The surface covered by this antibody Fv is a stretch of β-strands and neighboring loops on a DUF2541 family protein from Pantoea. Leucines and a proline lie there among charged side chains, most of them basic. All structures and binding effects described here are computed, and none has been measured.

Target sequence: MLKKIILITSLIGLSAPAFAATQCGPFNLRTDKSGWFSVNGERAKTQKITFSKEKGDYANATVKLLVKNSKAPGMVDMELTNLEGKGLLRAQIVRTSQSQIRIRGLYDCEPAK

Starting Fv: VH: QVQLQESGPGLVKPSETLSLTCTVSGFSMSGYLFHWVRQAPGKGLEWLGVILSPGTKDYNTPFTSRLTISVDTSKNQFSLKLSSVTAADTAVYYCARSGPGAFDHWGQGTLVTVSS VL: EIVLTQSPDFQSVTPKEKVTITCRASQSVEKFLHWYQQKPDQSPKLLIKHASQSVSGIPSRFSGSGSGTDFTLTINSLEAEDAATYYCQQSFVLPHTFGQGTKLEIK

In silico complex, binder last:
């Protein structure tokens, strides 16, 4: 039982990330060893990844994230679009009422640390 | 050498559609952001919108109902259509490419006059 | 929308003097502020990116500083060819916005 659990953990860790840490304006995006996204240290609540070419090709992918805002209460909707290794991040604050000011940004991405 | 050049009619009648094309050369369009910016005579710069791909674009709020930005990478072009124009749309129209947030290359600009 | 307010609107300056232009944002744009030069009948030209980063091909007399809401473009030892209108621009939030411009004239 313990050896099977260790093997499963090792296989998951070995299959982990093709995604290099990426800076998109004020947002640092990276994945853990399981391939789950974090933004500025906040683990995404949800993620949806779509590859436009081969599965696992993050140079040609769309990543949709819902993540807790690291600087204020609330959630941020994010969409990273990678096309031939060049990325664009669209981010917006999730509004809880129509009276909240719509806050959104658009950022070119570049490799991080 | 990186170049962007605007083309299209310099005179458009009120209520018609302003249509411009930006032709790029000296680089692959793939993965760059392309913008339209305009400047009314004697006025400052106004950002209109941006495109990366057909499904990835954004417009300045006043223009969301009238503006369409499109890209055709096979022709090295992106375009602007602004419908229902008035005299207030008279301006020099610039296309531009951005590097990380900054507009690092601009076209020469083309004056479009909206007049009957 | 983030409003960028430049100061002054106009300045008449003597060659070789130091010129300072300011840009104040209505809310923080962190370091996502850029400066452009536009000569008459020409397109804008990028001078400084990300508040203080140099741009290839731009003379070293141009420098930028600031973060948050207060930014400065400095022209050290003005040249006659620097007569132009200068704009700041923010890329922190959409829509991208420009300052109203600062026109420099040579005495």

Binder residues are marked HC (heavy chain) or LC (light chain), and unmarked residues belong to the target. Numbering is sequential along each chain.

In the starting model, HC Leu33 and HC Leu52 rest against Leu88, while LC Phe32 and LC Phe92 cover Pro26. HC Asp58 forms a salt bridge with Arg104, as does LC Glu30 with Lys71. Each variant is made from, and compared with, the current lead, initially this design.

What does HC D58W/HC G101N/LC H96V do?

Prediction: The combination is predicted to be strongly deleterious, and no reliable pose emerges. Tryptophan cannot keep the salt bridge from HC Asp58 in CDR-H2 to Arg104, and replacing HC Gly101 may disturb its backbone hydrogen bond to Asp108. LC His96 has no consistent target contact to lose. The three effects cannot be separated.

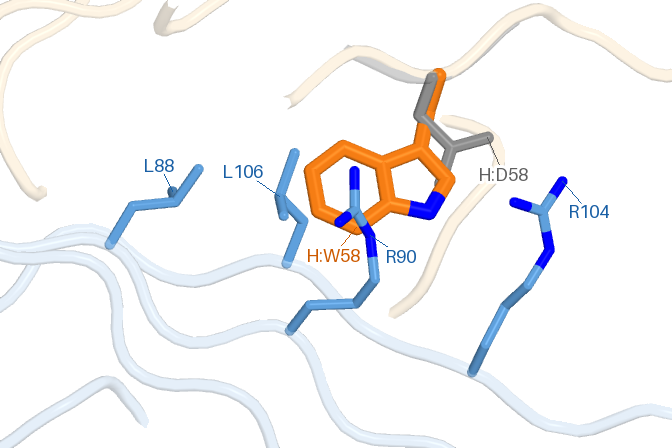
HC D58W laid onto the current lead's pose, with the old side chain gray, the new one orange, and target Leu88, Arg90, Arg104 and Leu106 blue. Each close-up shows one of several predicted models, with close polar atoms joined by dashes; the text follows the consensus of the predictions, so the two can differ.

How does HC G31D, in CDR-H1, fare?

Prediction: This change is computed to be highly unfavorable. HC Gly31 only grazes Lys86, and although aspartate would seem to suit a lysine, the variant cannot be placed with confidence. The contacts do not explain the loss, though the loop may need glycine's flexibility in this setting.

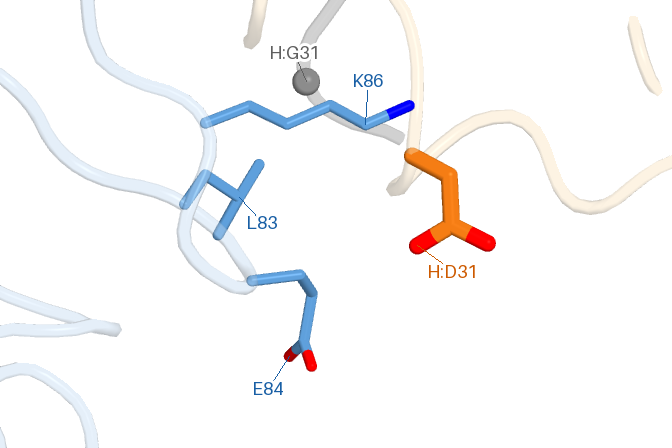
HC G31D with target Leu83, Glu84 and Lys86.

What about LC F92I, in CDR-L3?

Prediction: It is predicted to be neutral and is not kept. Isoleucine loses the ring's packing against Pro26 but retains the backbone hydrogen bond to Tyr107. Elsewhere, HC Tyr59 gains a backbone hydrogen bond to Arg104, which may offset the loss.

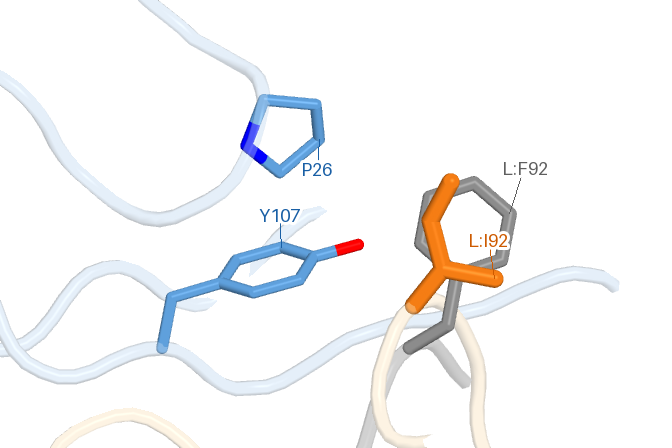
LC F92I with target Pro26 and Tyr107.

What follows from HC T56Y, in CDR-H2?

Prediction: The computed effect is neutral, so the current lead stands. Threonine just reaches Arg90, whereas tyrosine lies against it. Aromatic rings often pair well with arginine, but this added contact brings no evident benefit.

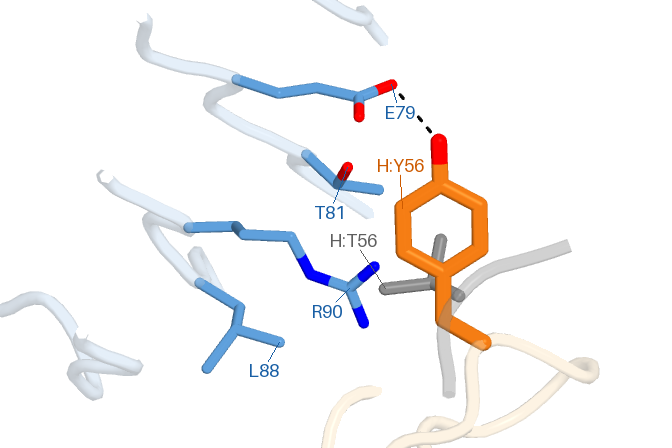
HC T56Y with target Glu79, Thr81, Leu88 and Arg90.

How does the interface respond to HC L33W, in CDR-H1?

Prediction: This variant is also predicted to be neutral, and leucine stays. Tryptophan keeps the contact with Leu88 and extends to Leu106, while LC Leu94 loses its packing against Gly105. The leucine patch seems to accept a larger hydrophobic group without rewarding it.

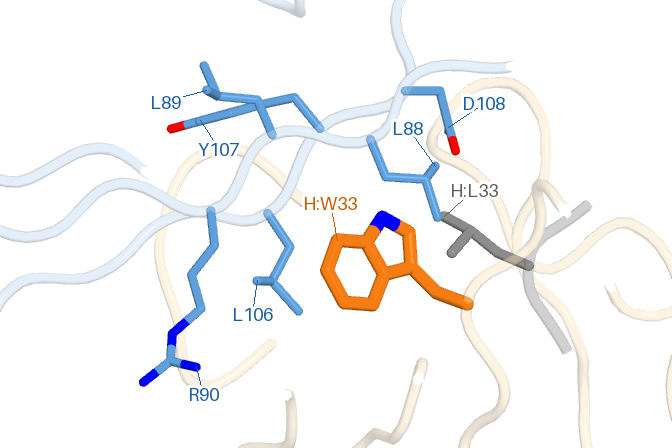
HC L33W with target Leu88, Leu89, Arg90, Leu106, Tyr107 and Asp108.

What is the effect of HC L33D/HC D58K/LC V93Y?

Prediction: Together they are computed to be highly unfavorable, leaving the pose uncertain. HC Asp33 would put a charge beside nonpolar Leu88, and HC Lys58 would turn attraction to Arg104 into repulsion. Either could be responsible, as could the added bulk where LC Val93 skims Ile103 and Arg104.

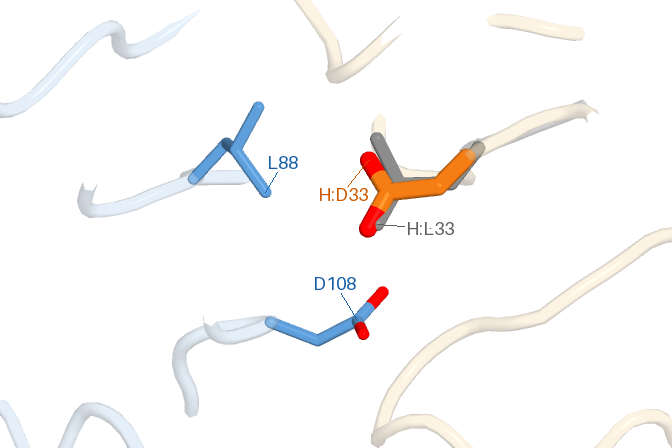
HC L33D laid onto the current lead's pose, with target Leu88 and Asp108.

And HC Y32E, in CDR-H1?

Prediction: It is predicted to be strongly deleterious. HC Tyr32 has only a marginal contact with Lys86, yet glutamate leaves no dependable model of the complex. The ring may support the loop's shape, a role that a charge complementary to the lysine would not fill.

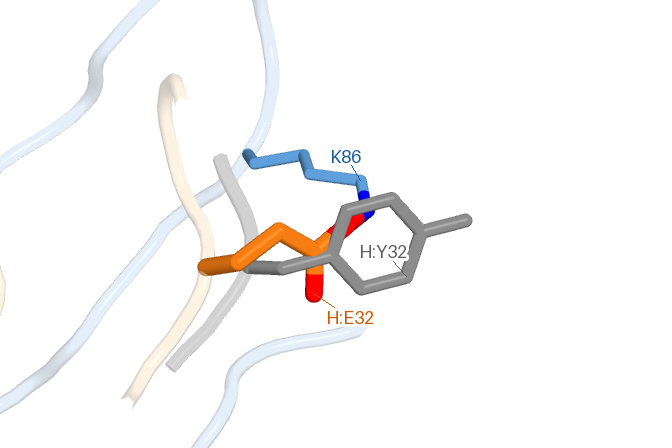
HC Y32E with target Lys86.

What does HC G31D/HC K57S/HC P100S do?

Prediction: This set is predicted to be beneficial and becomes the current lead. HC Asp31 now forms a salt bridge with Lys86. In CDR-H3, HC Ser100 makes a backbone hydrogen bond to Asp108, which proline only brushed, while HC Ser57 gives up a faint contact with Arg90. HC Leu52 adds packing against Arg90 and Leu106, and HC Tyr59 adds a backbone hydrogen bond to Arg104.

Since HC G31D alone fares so poorly, its effect appears to depend on its partners. Replacing proline frees a backbone NH and may let the loops settle differently, but no variant isolates that change.

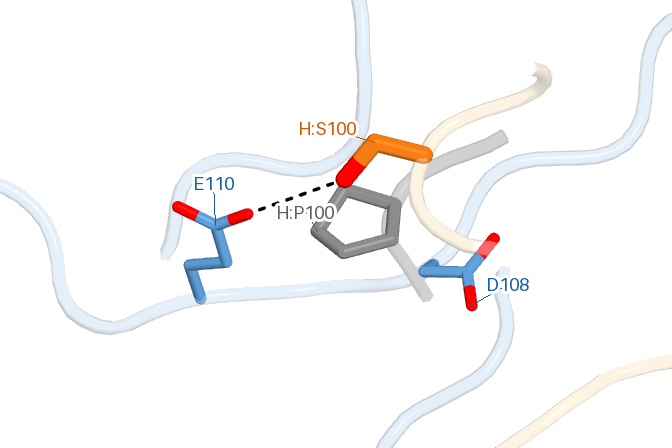
HC P100S with target Asp108 and Glu110.

How does HC D31W/HC Y59D/HC S100Y compare?

Prediction: It is computed to be highly unfavorable and yields no trustworthy pose. The salt bridge from HC Asp31 to Lys86 is no longer possible. The other changes alter residues whose backbones bond to Arg104 and Asp108, so the damage could arise in any of the three HC loops.

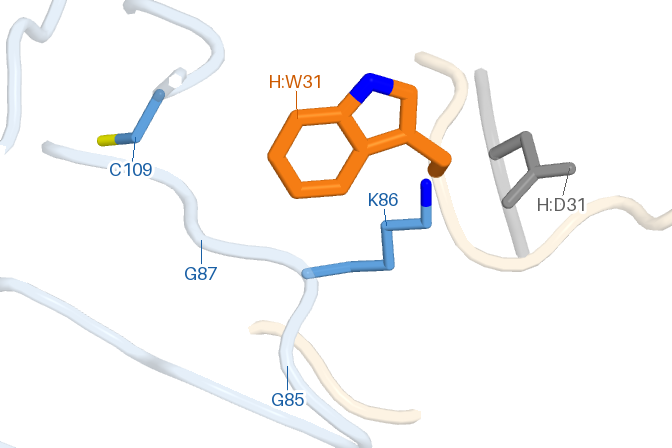
HC D31W laid onto the current lead's pose, with target Gly85, Lys86, Gly87 and Cys109.

What happens with HC S100L alone?

Prediction: Leucine here is predicted to be strongly deleterious. Serine's backbone bonds to Asp108, and leucine could in principle do likewise, but the variant has no reliable pose. A free backbone NH therefore seems insufficient, and the side chain probably needs to be small or polar.

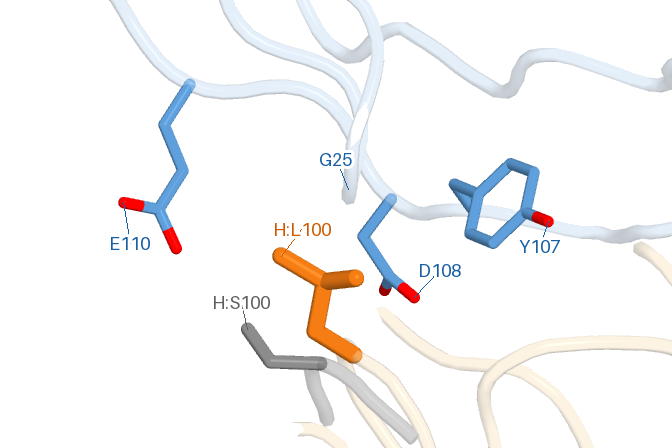
HC S100L laid onto the current lead's pose, with target Gly25, Tyr107, Asp108 and Glu110.

What comes of HC Y59F/LC V93P/LC L94P?

Prediction: The result is computed to be highly unfavorable, with the binder's placement unresolved. LC Leu94 in CDR-L3 pairs backbone to backbone with Arg104 and lies against Arg104 and Leu106. Consecutive prolines remove backbone NH groups and could distort that pairing. Losing the HC Tyr59 hydroxyl looks milder but is not tested separately.

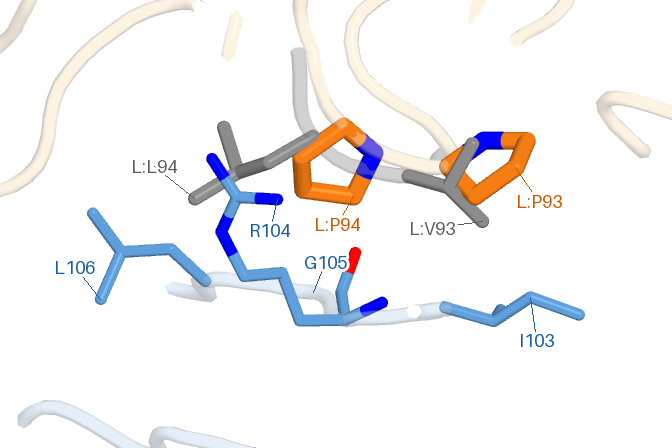
LC V93P/LC L94P laid onto the current lead's pose, with target Ile103, Arg104, Gly105 and Leu106.

Where does HC D31Q/HC S98R/LC L94W stand?

Prediction: It is predicted to be deleterious and is set aside. HC Arg98 gains a salt bridge to Asp108, which serine scarcely reached, and a hydrogen bond to the Leu106 backbone. The HC Gly101 backbone also bonds to Asp108, and LC Trp94 keeps leucine's contacts while adding Gly105. HC Gln31, however, loses the Lys86 salt bridge. That loss, or the cost of fitting larger side chains, may outweigh the additions.

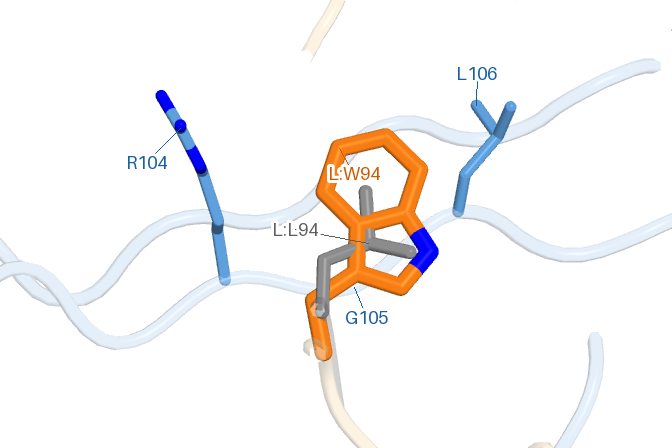
LC L94W with target Arg104, Gly105 and Leu106.

What about HC S30Y/LC F92D/LC L94M?

Prediction: These changes are computed to be highly unfavorable, and no clear pose results. Aspartate is a poor substitute for the ring against Pro26, where nonpolar isoleucine was tolerated. Tyrosine in place of HC Ser30 near Lys86, or methionine in place of LC Leu94 on Arg104 and Leu106, may also contribute.

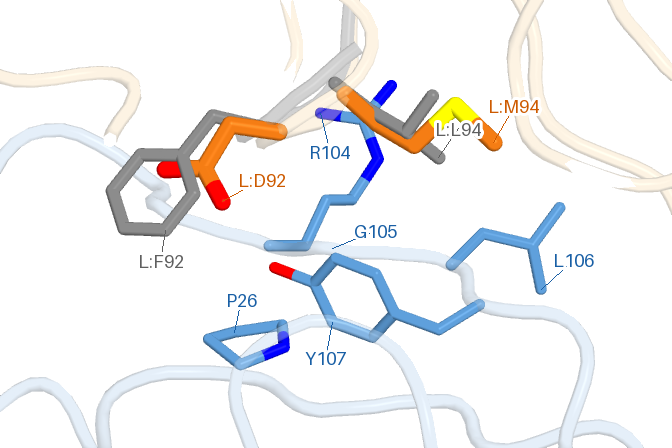
LC F92D/LC L94M laid onto the current lead's pose, with target Pro26, Arg104, Gly105, Leu106 and Tyr107.

How does HC S30T/HC D58P/LC S91T fare?

Prediction: The variant is predicted to be strongly deleterious and cannot be positioned reliably. In the current lead, HC Asp58 forms salt bridges with both Arg90 and Arg104, whereas the two serines lightly touch Lys86 and Tyr107. Trading the charge for a rigid proline is a likely cause, though not an isolated one.

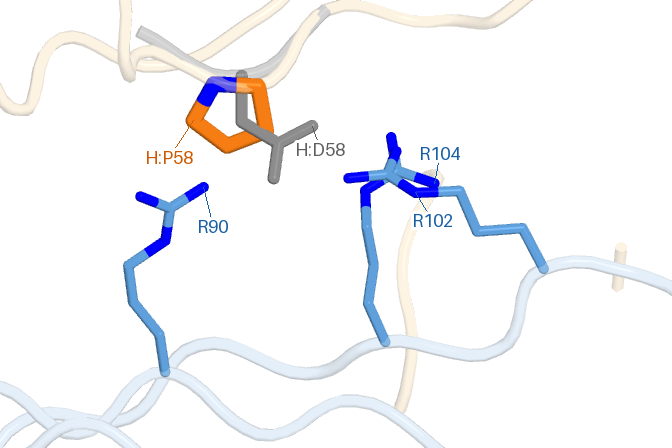
HC D58P laid onto the current lead's pose, with target Arg90, Arg102 and Arg104.

What is the effect of HC P54T, in CDR-H2?

Prediction: It is computed to be favorable and is carried into the current lead. Proline has no consistent target contact, and threonine merely grazes Leu83. Elsewhere, HC Ser30 gains a hydrogen bond to Lys86 and LC Leu94 regains Gly105, while HC Leu33 and HC Leu52 lose their packing against Leu106, and the latter against Arg90 too. The benefit may come from a more flexible loop letting the interface resettle.

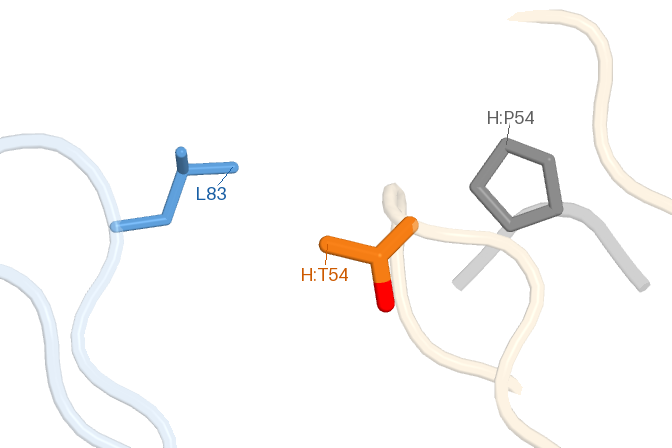
HC P54T with target Leu83, the earlier binder laid onto the variant's pose.

What does HC L33N do in CDR-H1?

Prediction: Asparagine is predicted to be strongly deleterious. In the current lead, HC Leu33 rests against Asp108, but its replacement contacts Leu88 instead. HC Val50 and HC Leu52 pick up Leu106, yet HC Ser30 and HC Asp31 both lose their bonds to Lys86. As tryptophan was tolerated earlier, hydrophobic bulk here may help position the loop.

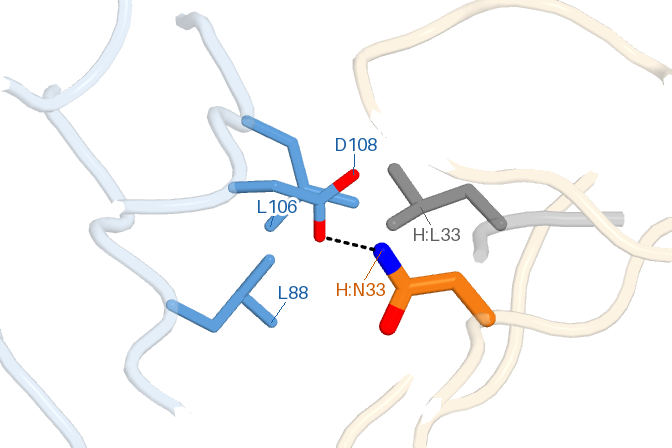
HC L33N with target Leu88, Leu106 and Asp108.

What happens with HC G99K, in CDR-H3?

Prediction: The change is predicted to be beneficial, and the variant becomes the current lead. Lysine, like glycine, only brushes Asp108 and forms no salt bridge. The contacts do not explain the gain, although longer-range attraction to the acidic residue is possible.

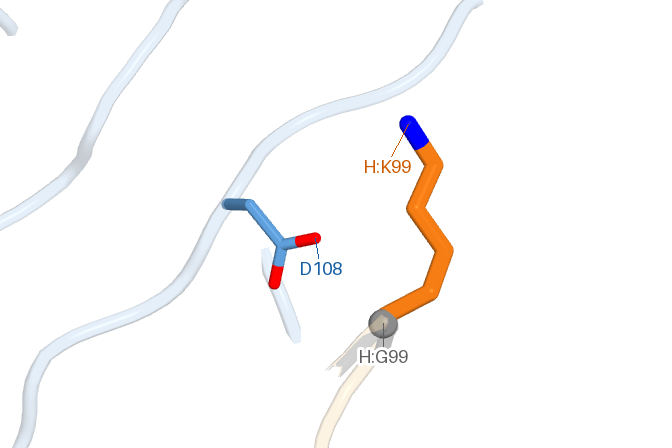
HC G99K with target Asp108.

The best design overall carries HC G31D/HC P54T/HC K57S/HC G99K/HC P100S with an unchanged LC, and it is computed to be far more favorable than the start.

Final Fv: VH: QVQLQESGPGLVKPSETLSLTCTVSGFSMSDYLFHWVRQAPGKGLEWLGVILSTGTSDYNTPFTSRLTISVDTSKNQFSLKLSSVTAADTAVYYCARSKSGAFDHWGQGTLVTVSS VL: EIVLTQSPDFQSVTPKEKVTITCRASQSVEKFLHWYQQKPDQSPKLLIKHASQSVSGIPSRFSGSGSGTDFTLTINSLEAEDAATYYCQQSFVLPHTFGQGTKLEIK

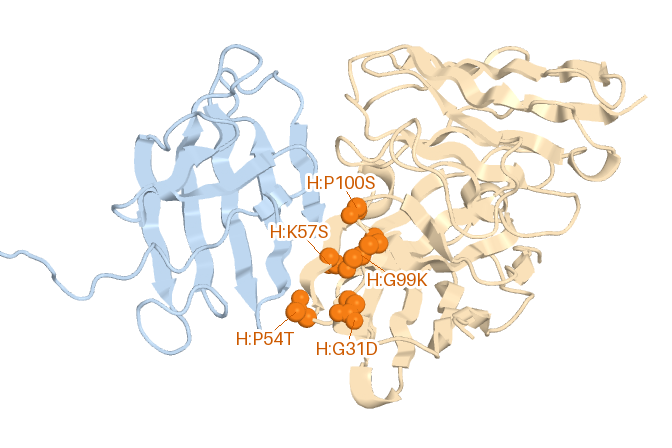
The whole final complex, with the target pale blue, the binder pale orange, and side chains that differ from the start as orange spheres.

What does this target want from a binder?

The predictions favor acidic side chains facing its basic ones: HC Asp58 at Arg90 and Arg104, LC Glu30 at Lys71, and HC Asp31, helped by HC Ser30, at Lys86. The last pairing depends on context, appearing only once HC K57S/HC P100S accompanies it.

They also favor hydrophobic residues at HC positions 33 and 52, near Asp108 and Leu88, and nonpolar cover around Pro26 from LC Phe32 and LC Phe92. Backbone hydrogen bonds complete the interface, linking HC Tyr59 and LC Leu94 to Arg104, LC Phe92 to Tyr107, and HC Ser100 to Asp108. Small polar residues suit HC positions 54 and 100, and lysine suits HC position 99.

The predictions argue against small polar or charged residues at HC position 33, glutamate at HC position 32, and bulk at HC position 100. On the less direct evidence of combined changes, they also disfavor replacing HC Asp58 or an established HC Asp31, or putting aspartate at LC position 92 or prolines at LC positions 93 and 94. Larger side chains that simply add contacts bring no predicted gain in these variants.